The site on this nitroreductase family deazaflavin-dependent oxidoreductase posed a mixed chemical problem. It was built largely of loops, whose exposed backbone amides offered hydrogen bonds, and it set these among aromatic side chains and charges of both signs. A binder had to cover the nonpolar surface without leaving polar groups buried and unpaired.

The target sequence was: MAQYQQIDASLFGPDHVRRYRETDGEVGYLWNGVPILLLTTTGRKSGEPRTTPLIFTPHGSDFLVVASQGGAPTHPNWYLNLLERPDAEIQVKADRFPVRARTAGDDERTRLWDVVRGPWPNYDVYQERTDRVIPVVVLTPAGRTPRG

The starting design, a 66-residue minibinder, was: SDDFSEYLVEVIQELEEQLEVLEKNAGGEERKELAAILFEELTAAMEMYYEENGIELDDDFDFFPQ

Modelled complex:
């Protein structure tokens, strides 16, 4: 069983976003030993762009993010925003591009959980903190395919 | 601001410390109940802090993004 990794929170929240953007991830891409992307969603009440720094795991052409919020009992706002409007943007280092989000279904979530808990074993601890089934979100690059 | 970022850091550090104590002393359903109370209490405290400082926290604020 992987040991819970204590979190250095000295880079966090809006400051994390600002420094990541200003430096194209030279500050903020690696956070507690894991890679971070910036996810920009559309605020479901305000309609304004909202940016959240998230651990991500590459998976084929997709990017996996986890709506864990440390095991809090309610879903994060960025996830609720994606449920309302799944079109979003991510930034990975200097690269910014559109994505489309979807929640992994039951069997898929089980498989993708094994993928995301590898780099960040704390996800197992978060799931034990709550009865909420923590969603795994699949972000697929969008807007580059001319037709199907 | 810098003060806003420092407040968030302090709250998150406090949360991590309290969760560590909780997880040493409770498991199963009790852990889930106590963790939920802790997250709710700290969320409420942060919301109150922001409201007192004139900051709106509508559909776009995530105190605990990981």
């Amino acid at each position: 069983m992987a040991q819970y990794q204590q979190i250095d929170a000295s880079l966090f929240g809006p400051d994390h976003v600002r420094r990541y953007r200003e430096t194209d991830g030279e500050v903020g891409y690696l956070w507690n030993g894991v890679p971070i992307l910036l996810l920009t969603t559309t605020g479901r009440k305000s309609g304004e762009p909202r940016t959240t720094p998230l651990i991500f795991t590459p998976h084929g052409s997709d990017f996996l993010v986890v709506a864990s919020q440390g095991g809090a009992p309610t879903h994060p706002n960025w996830y609720l925003n994606l449920l309302e409007r799944p079109d979003a943007e991510i930034q990975v280092k200097a690269d910014r591009f559109p994505v489309r989000a979807r929640t992994a279904g039951d069997d898929e979530r089980t498989r993708l959980w094994d993928v995301v808990r590898g780099p960040w074993p704390n996800y197992d601890v978060y799931q034990e903190r709550t009865d909420r089934v923590i969603p795994v979100v699949v972000l697929t690059p969008a807007g580059r395919t001319p037709r199907g | 601001s810098d003060d806003f970022s420092e407040y968030l850091v302090e709250v998150i550090q406090e949360l991590e410390e309290q969760l560590e104590v909780l997880e040493k002393n409770a498991g199963g359903e009790e852990r889930k109940e106590l963790a939920a109370i802790l997250f709710e209490e700290l969320t409420a405290a942060m919301e109150m802090y922001y409201e007192e400082n004139g900051i709106e926290l509508d559909d776009d604020f995530d105190f605990f993004p990981q």

All structures and outcomes described here were computed predictions, untested by experiment. The binder's first helix lay against the target's N-terminal segment and reached target R129, while its second helix touched target residues 70–73 and 128–131. A C-terminal loop ran past target residues 43–50 and ended beside target W31 and I55. Each mutant was compared with the working design, the best obtained up to that point, and all substitutions were in the binder.

Q66→V was predicted to weaken binding. The terminal glutamine had packed against target W31, L54 and I55 and hydrogen-bonded to the backbone of P53 and I55. Valine found additional nonpolar partners in target I7, W120 and Y126, but its side chain could form no hydrogen bonds. The new packing apparently did not repay the polar contacts lost.

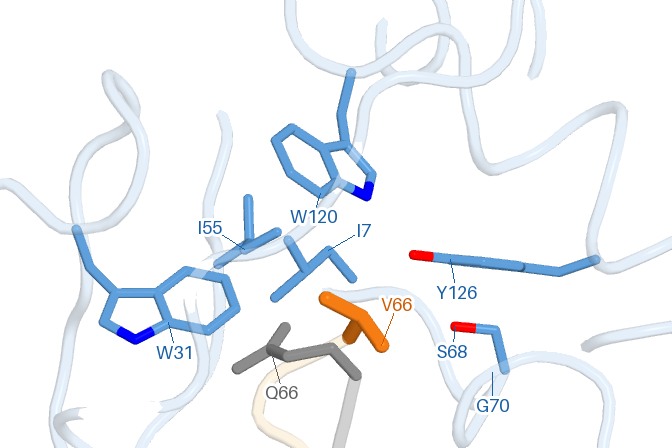
Q66→V among target W31, I55, W120 and Y126, with the old side chain gray, the new one orange and target residues blue. The close-ups each come from a single predicted structure, whose polar contacts are dashed; the discussion ignores those that don't recur across predictions.

E23→R/K32→H/F39→Y/D59→Y ranked far lower, and the mutant could not be placed reliably on the target. Binder E23 and K32 had formed salt bridges with target R129 and D131, F39 had covered target residues 70–73, and D59 had bonded to the backbone of target residues 44–46. Placing arginine opposite arginine was plausibly unfavorable, but no single cause could be isolated.

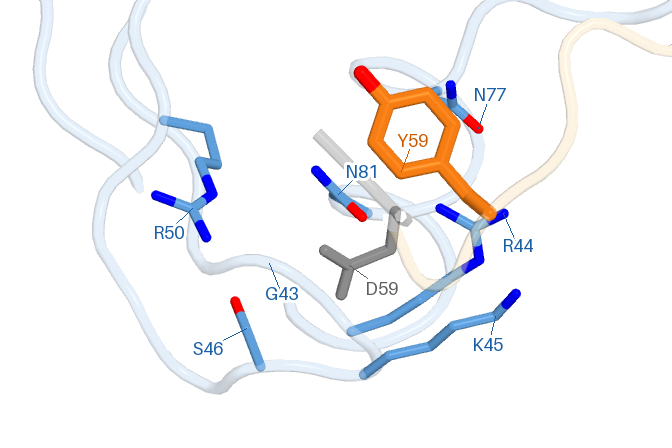
D59→Y near target R44, K45 and S46, with the mutant laid onto the earlier design's pose.

Predicted affinity fell with L19→S. This first-helix leucine had rested against target R129, whereas serine hydrogen-bonded to that arginine and touched target Y4. Binder A36 also lost contact with target P73. An arginine has a long aliphatic stem, and covering it seemed to be worth more here than an added hydrogen bond.

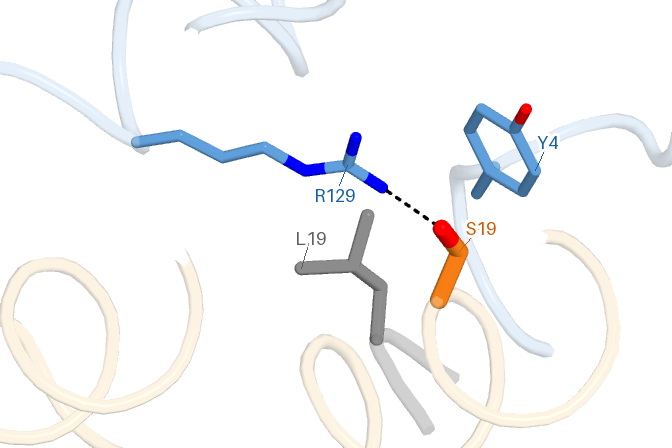
L19→S beside target Y4 and R129.

I12→V/E20→Q/D60→E/F64→Y was predicted to improve binding and became the working design. Binder D60 had contacted only target R50. Glutamate, one methylene longer, kept that salt bridge and also reached the backbone of target R44, K45 and S46 and the S46 hydroxyl, an arrangement well suited to a carboxylate. Binder D59, which had previously bonded to that backbone, now paired with the charge of K45. Binder Q20 gained packing on target Y4 and a hydrogen bond to Q6, Y64 extended from target Q69 to G70, and V12 kept target F12 but lost A9. The credit could not be divided among the four substitutions.

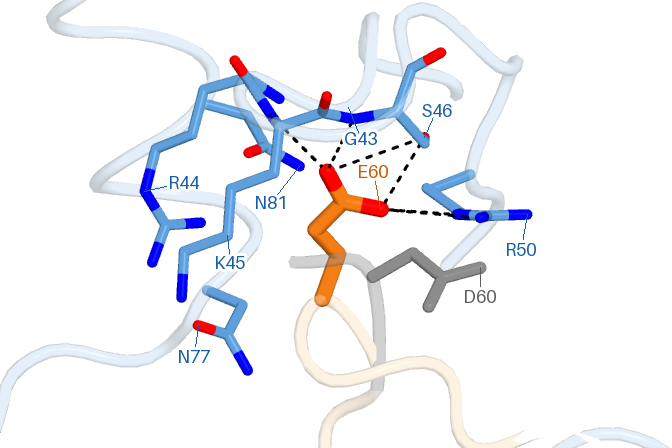
D60→E with target R44, K45, S46 and R50.

E29→M left predicted affinity essentially unchanged and was not retained. The glutamate, on the second helix, had sat near the like charge of target D131, and methionine only grazed that residue. The repulsion it removed had probably been weak.

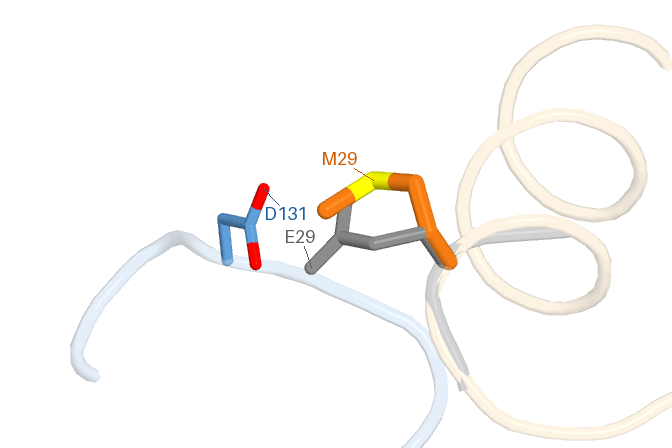
E29→M next to target D131.

A large fall in predicted affinity followed F4→W/L8→V/E16→K/R31→I. Binder W4 and V8 preserved the packing on target P14 and F12, respectively. However, K16 lost the glutamate's hydrogen bond to target Y4, I31 lost the arginine's salt bridge to target E128, and binder Q20 no longer bonded to target Q6. These polar losses along both helices offered the likeliest explanation.

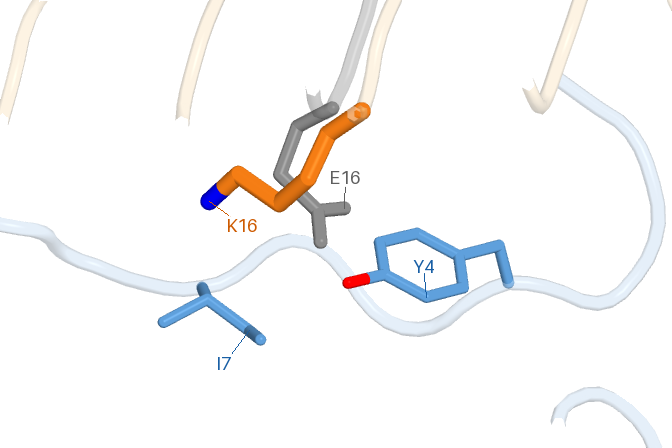
E16→K near target Y4 and I7.

E23→V was predicted to impair binding severely. Valine packed against target V125 and R129 but could not replace the glutamate's salt bridge to R129, and new contacts further along the first helix did not compensate. Because this substitution stood alone, it gave good reason to infer that the arginine needed a complementary charge.

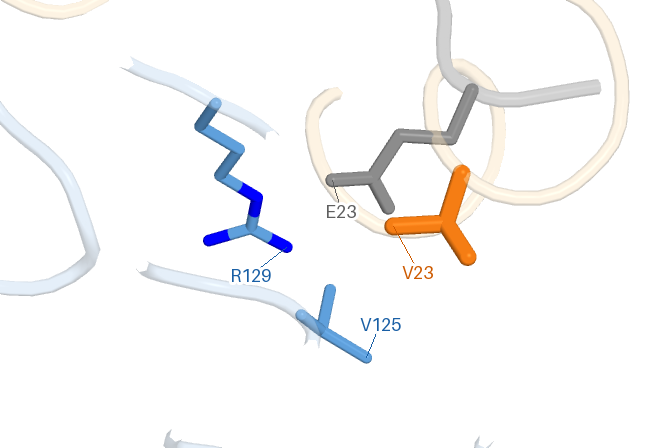
E23→V against target V125 and R129.

The mutant E23→Q/E29→N/F39→L/E60→D also ranked far lower. Binder Q23 exchanged the R129 salt bridge for a hydrogen bond to target E128, and N29 made no lasting contact. Of target residues 70–73, which the flat phenyl ring had covered, L39 touched only A72. Binder D60 still paired with target R50 but no longer reached the backbone of residues 44–46. Any of the losses at positions 23, 39 and 60 could have contributed.

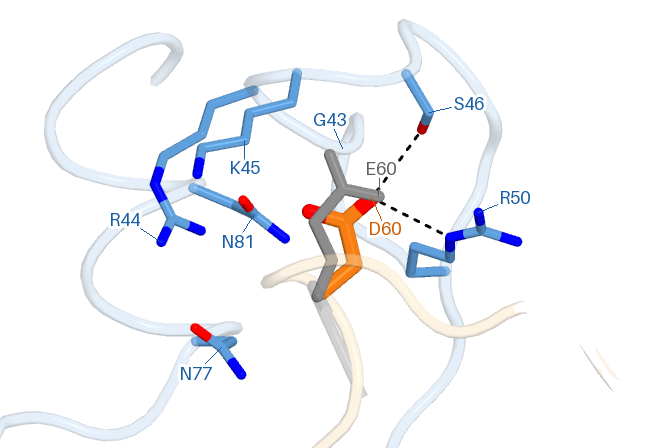
E60→D with target R44, K45, S46 and R50.

S5→T/E29→D/K32→P/D59→Q ranked about level with the working design, which was kept. Binder T5 stayed peripheral, and D29 had no stable partner. Proline at position 32 still packed on target R129, T130 and D131 but gave up the salt bridge to D131, while Q59 gave up that to target K45. Unless other changes masked their loss, these ion pairs were dispensable.

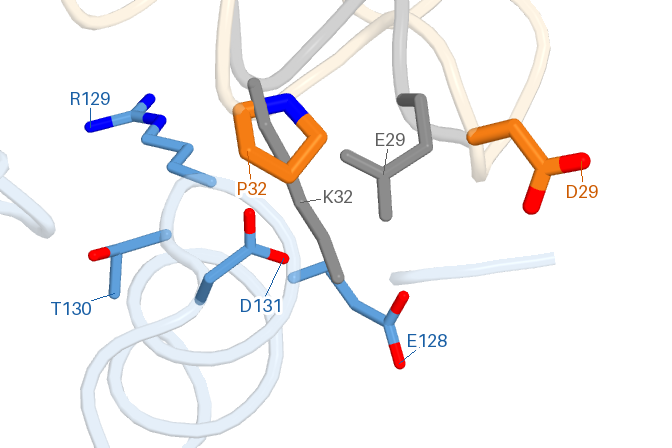
K32→P and E29→D beside target E128, R129, T130 and D131.

V12→L/A36→Y/F39→Y/D62→V was predicted to weaken binding greatly and yielded no dependable model of the complex. Binder V12 had touched target F12, A36 and F39 had lain against target P73, and D62 had bonded to the backbone of target N77 and W78. Tyrosine may have crowded the space that alanine had filled, and valine could not have reproduced the aspartate's bonds, but both explanations remained conjecture.

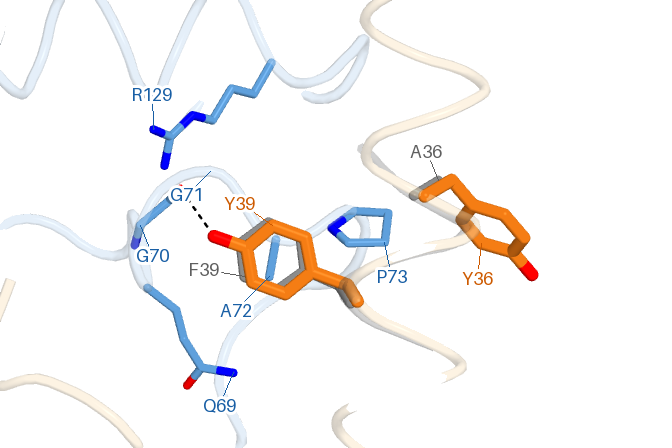
F39→Y and A36→Y near target G70, G71, A72 and P73.

With A35→E/F39→V/E60→S/Q66→M, predicted affinity dropped sharply, and the binder's position was again uncertain. The substitutions altered a small contact with target R129 and removed the ring over target residues 70–73, the carboxylate at residues 44–46 and the amide that bonded to P53 and I55. Their separate effects could not be resolved.

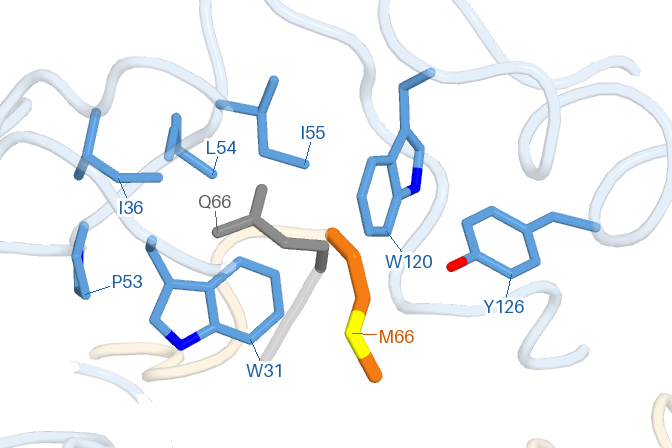
Q66→M among target W31, P53, L54 and I55.

D59→E ranked higher and was carried into the working design. Like aspartate, the glutamate formed a salt bridge with target K45 and bonded through its own backbone to target N77, although it no longer packed on K45. The longer side chain may have allowed a more relaxed ion pair, but the contacts did not explain the gain.

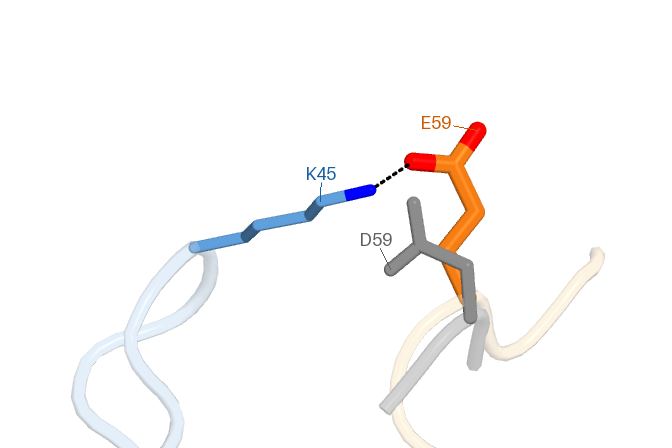
D59→E beside target K45.

Q20→T/E29→Y/K32→S/P65→F was predicted to impair binding greatly. Binder T20 kept the bond to target Q6 but left Y4, Y29 found no partner, and S32 replaced the D131 salt bridge with a hydrogen bond while losing target E128 and R129. Binder F65 added target Q69 to the existing contact with F12. Elsewhere, packing of binder F4 and F61 on target P14, and of E60 on target R50, disappeared, suggesting that removal of the rigid proline might have disturbed the neighboring loop.

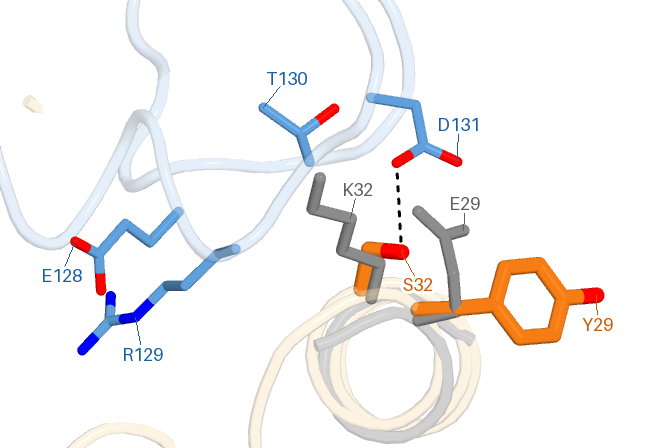
K32→S and E29→Y beside target E128, R129, T130 and D131.

For L19→H/A36→L/D62→K/Q66→F, the loss of predicted affinity was large. Binder H19 scarcely reached target R129, although L36 still met target P73. Lysine at position 62 lost the bonds to the backbone of target N77 and W78, as expected when a donor replaces an acceptor. Binder F66 moved away from target W31 and I55 toward I7 and Y126, forfeiting the glutamine's side-chain bonds. Two backbone-binding groups had thus gone at once.

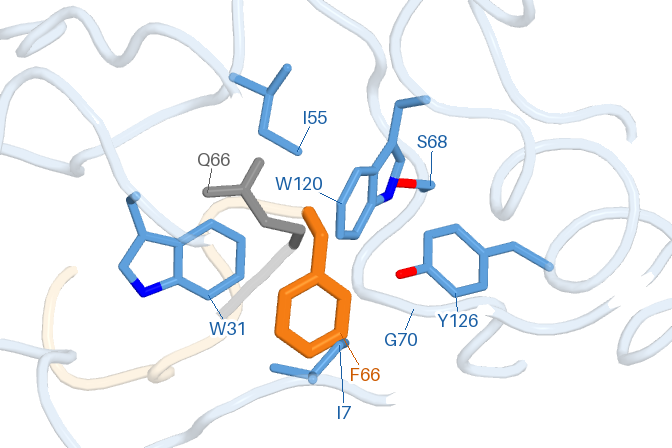
Q66→F among target I7, W31, I55 and Y126.

E23→D/N25→V/A35→V/Q66→V ranked lower. Binder D23 preserved the salt bridge with target R129, V35 still packed on it, and position 25 remained outside the interface. Binder V66 again contacted target W120 and Y126 while losing the bonds to P53 and I55. The outcome resembled that of Q66→V alone, which was consistent with aspartate being tolerated at position 23.

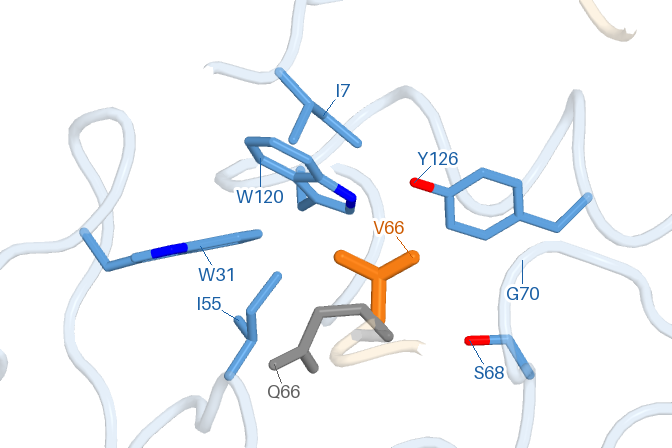
Q66→V among target W31, I55, W120 and Y126.

F61→M was predicted to weaken binding. The backbone of this loop residue still bonded to target N77, but methionine lost the packing on target P14. Aromatic faces stack favorably against proline rings, and a flexible thioether was apparently a poor substitute.

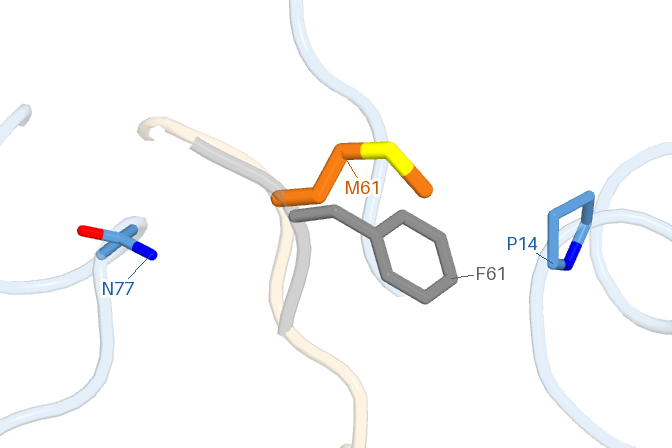
F61→M near target P14 and N77.

F4→I/Q20→K/P65→N/Q66→Y made little difference to predicted affinity and was not adopted. Binder I4 lost target P14, K20 lost target Y4 and the bond to Q6, and N65 moved from target F12 to T52 and P53. Binder Y66, however, packed among target F12, H16, W31, I36, P53 and I55, and hydrogen-bonded to H16 and the G13 backbone. By combining bulk with a polar tip, tyrosine may have offset the losses elsewhere.

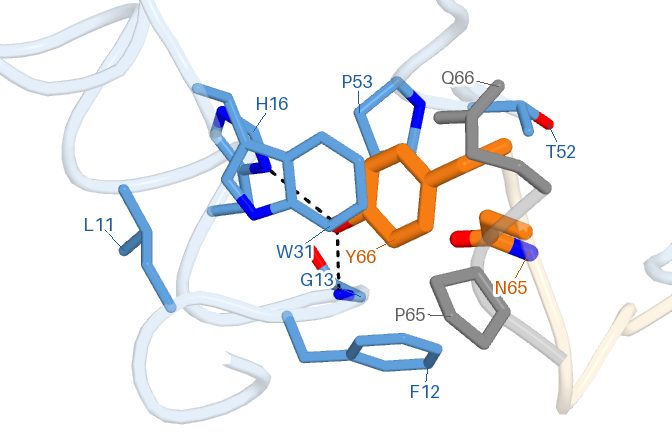
Q66→Y and P65→N among target F12, G13, H16, W31, T52 and P53.

Predicted affinity fell with L8→M/E16→S/E29→R/E60→A. Binder M8 retained target F12, S16 retained a hydrogen bond to target Y4, and R29 did not pair with nearby target D131. Binder A60 merely touched target R50, losing the salt bridge and the bonds to residues 44–46. Although binder E59 picked up R50, the vacated backbone site was the most plausible cause, possibly compounded by lost salt bridges at binder K32 and D58.

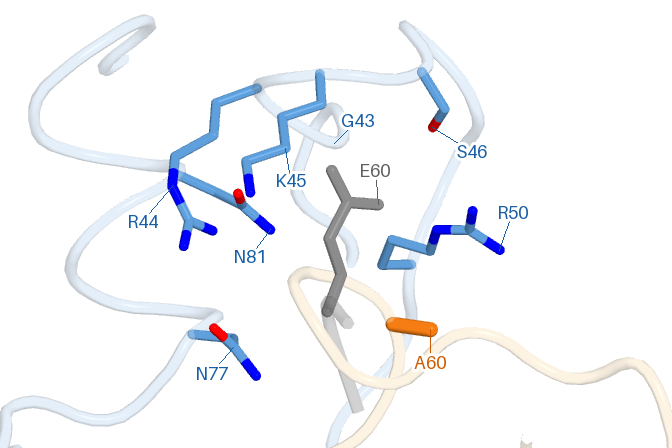
E60→A with target R44, K45, S46 and R50.

The best design overall carried I12→V/E20→Q/D59→E/D60→E/F64→Y. It ranked far higher than the starting design, and its interface was predicted with confidence.

Its sequence was: SDDFSEYLVEVVQELEEQLQVLEKNAGGEERKELAAILFEELTAAMEMYYEENGIELDEEFDFYPQ

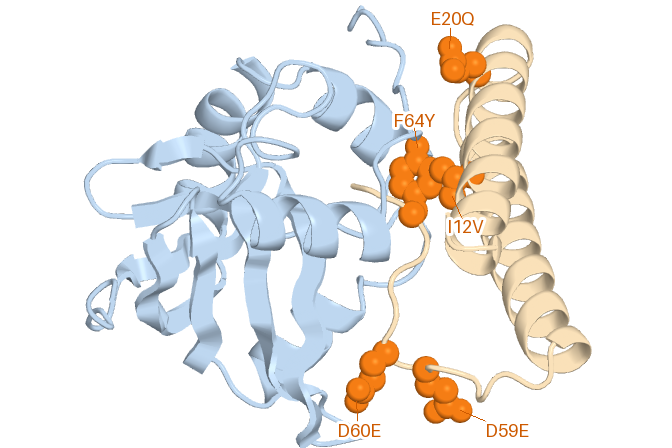
The whole final complex, with the target pale blue, the binder pale orange and side chains that differ from the start shown as orange spheres.

Taken together, the predictions favored an acid at binder position 23 to pair with target R129, leucine at 19 to pack against the same arginine, and phenylalanine at 61 against target P14. They favored glutamate at 59, beside target K45, and a side chain at 66 able both to pack near target W31 and to form hydrogen bonds, namely glutamine or possibly tyrosine. Evidence from combined substitutions, which was less direct, supported glutamate at 60 to span target R50 and the backbone of residues 44–46, aspartate at 62 for the backbone of target N77 and W78, and phenylalanine at 39 over target residues 70–73. Position 29 appeared to offer little. The changes to avoid were those that removed the charge at 23, shortened the side chain at 60, gave up the packing at 19 or 61, or traded hydrogen bonds to the target's backbone for purely nonpolar contact.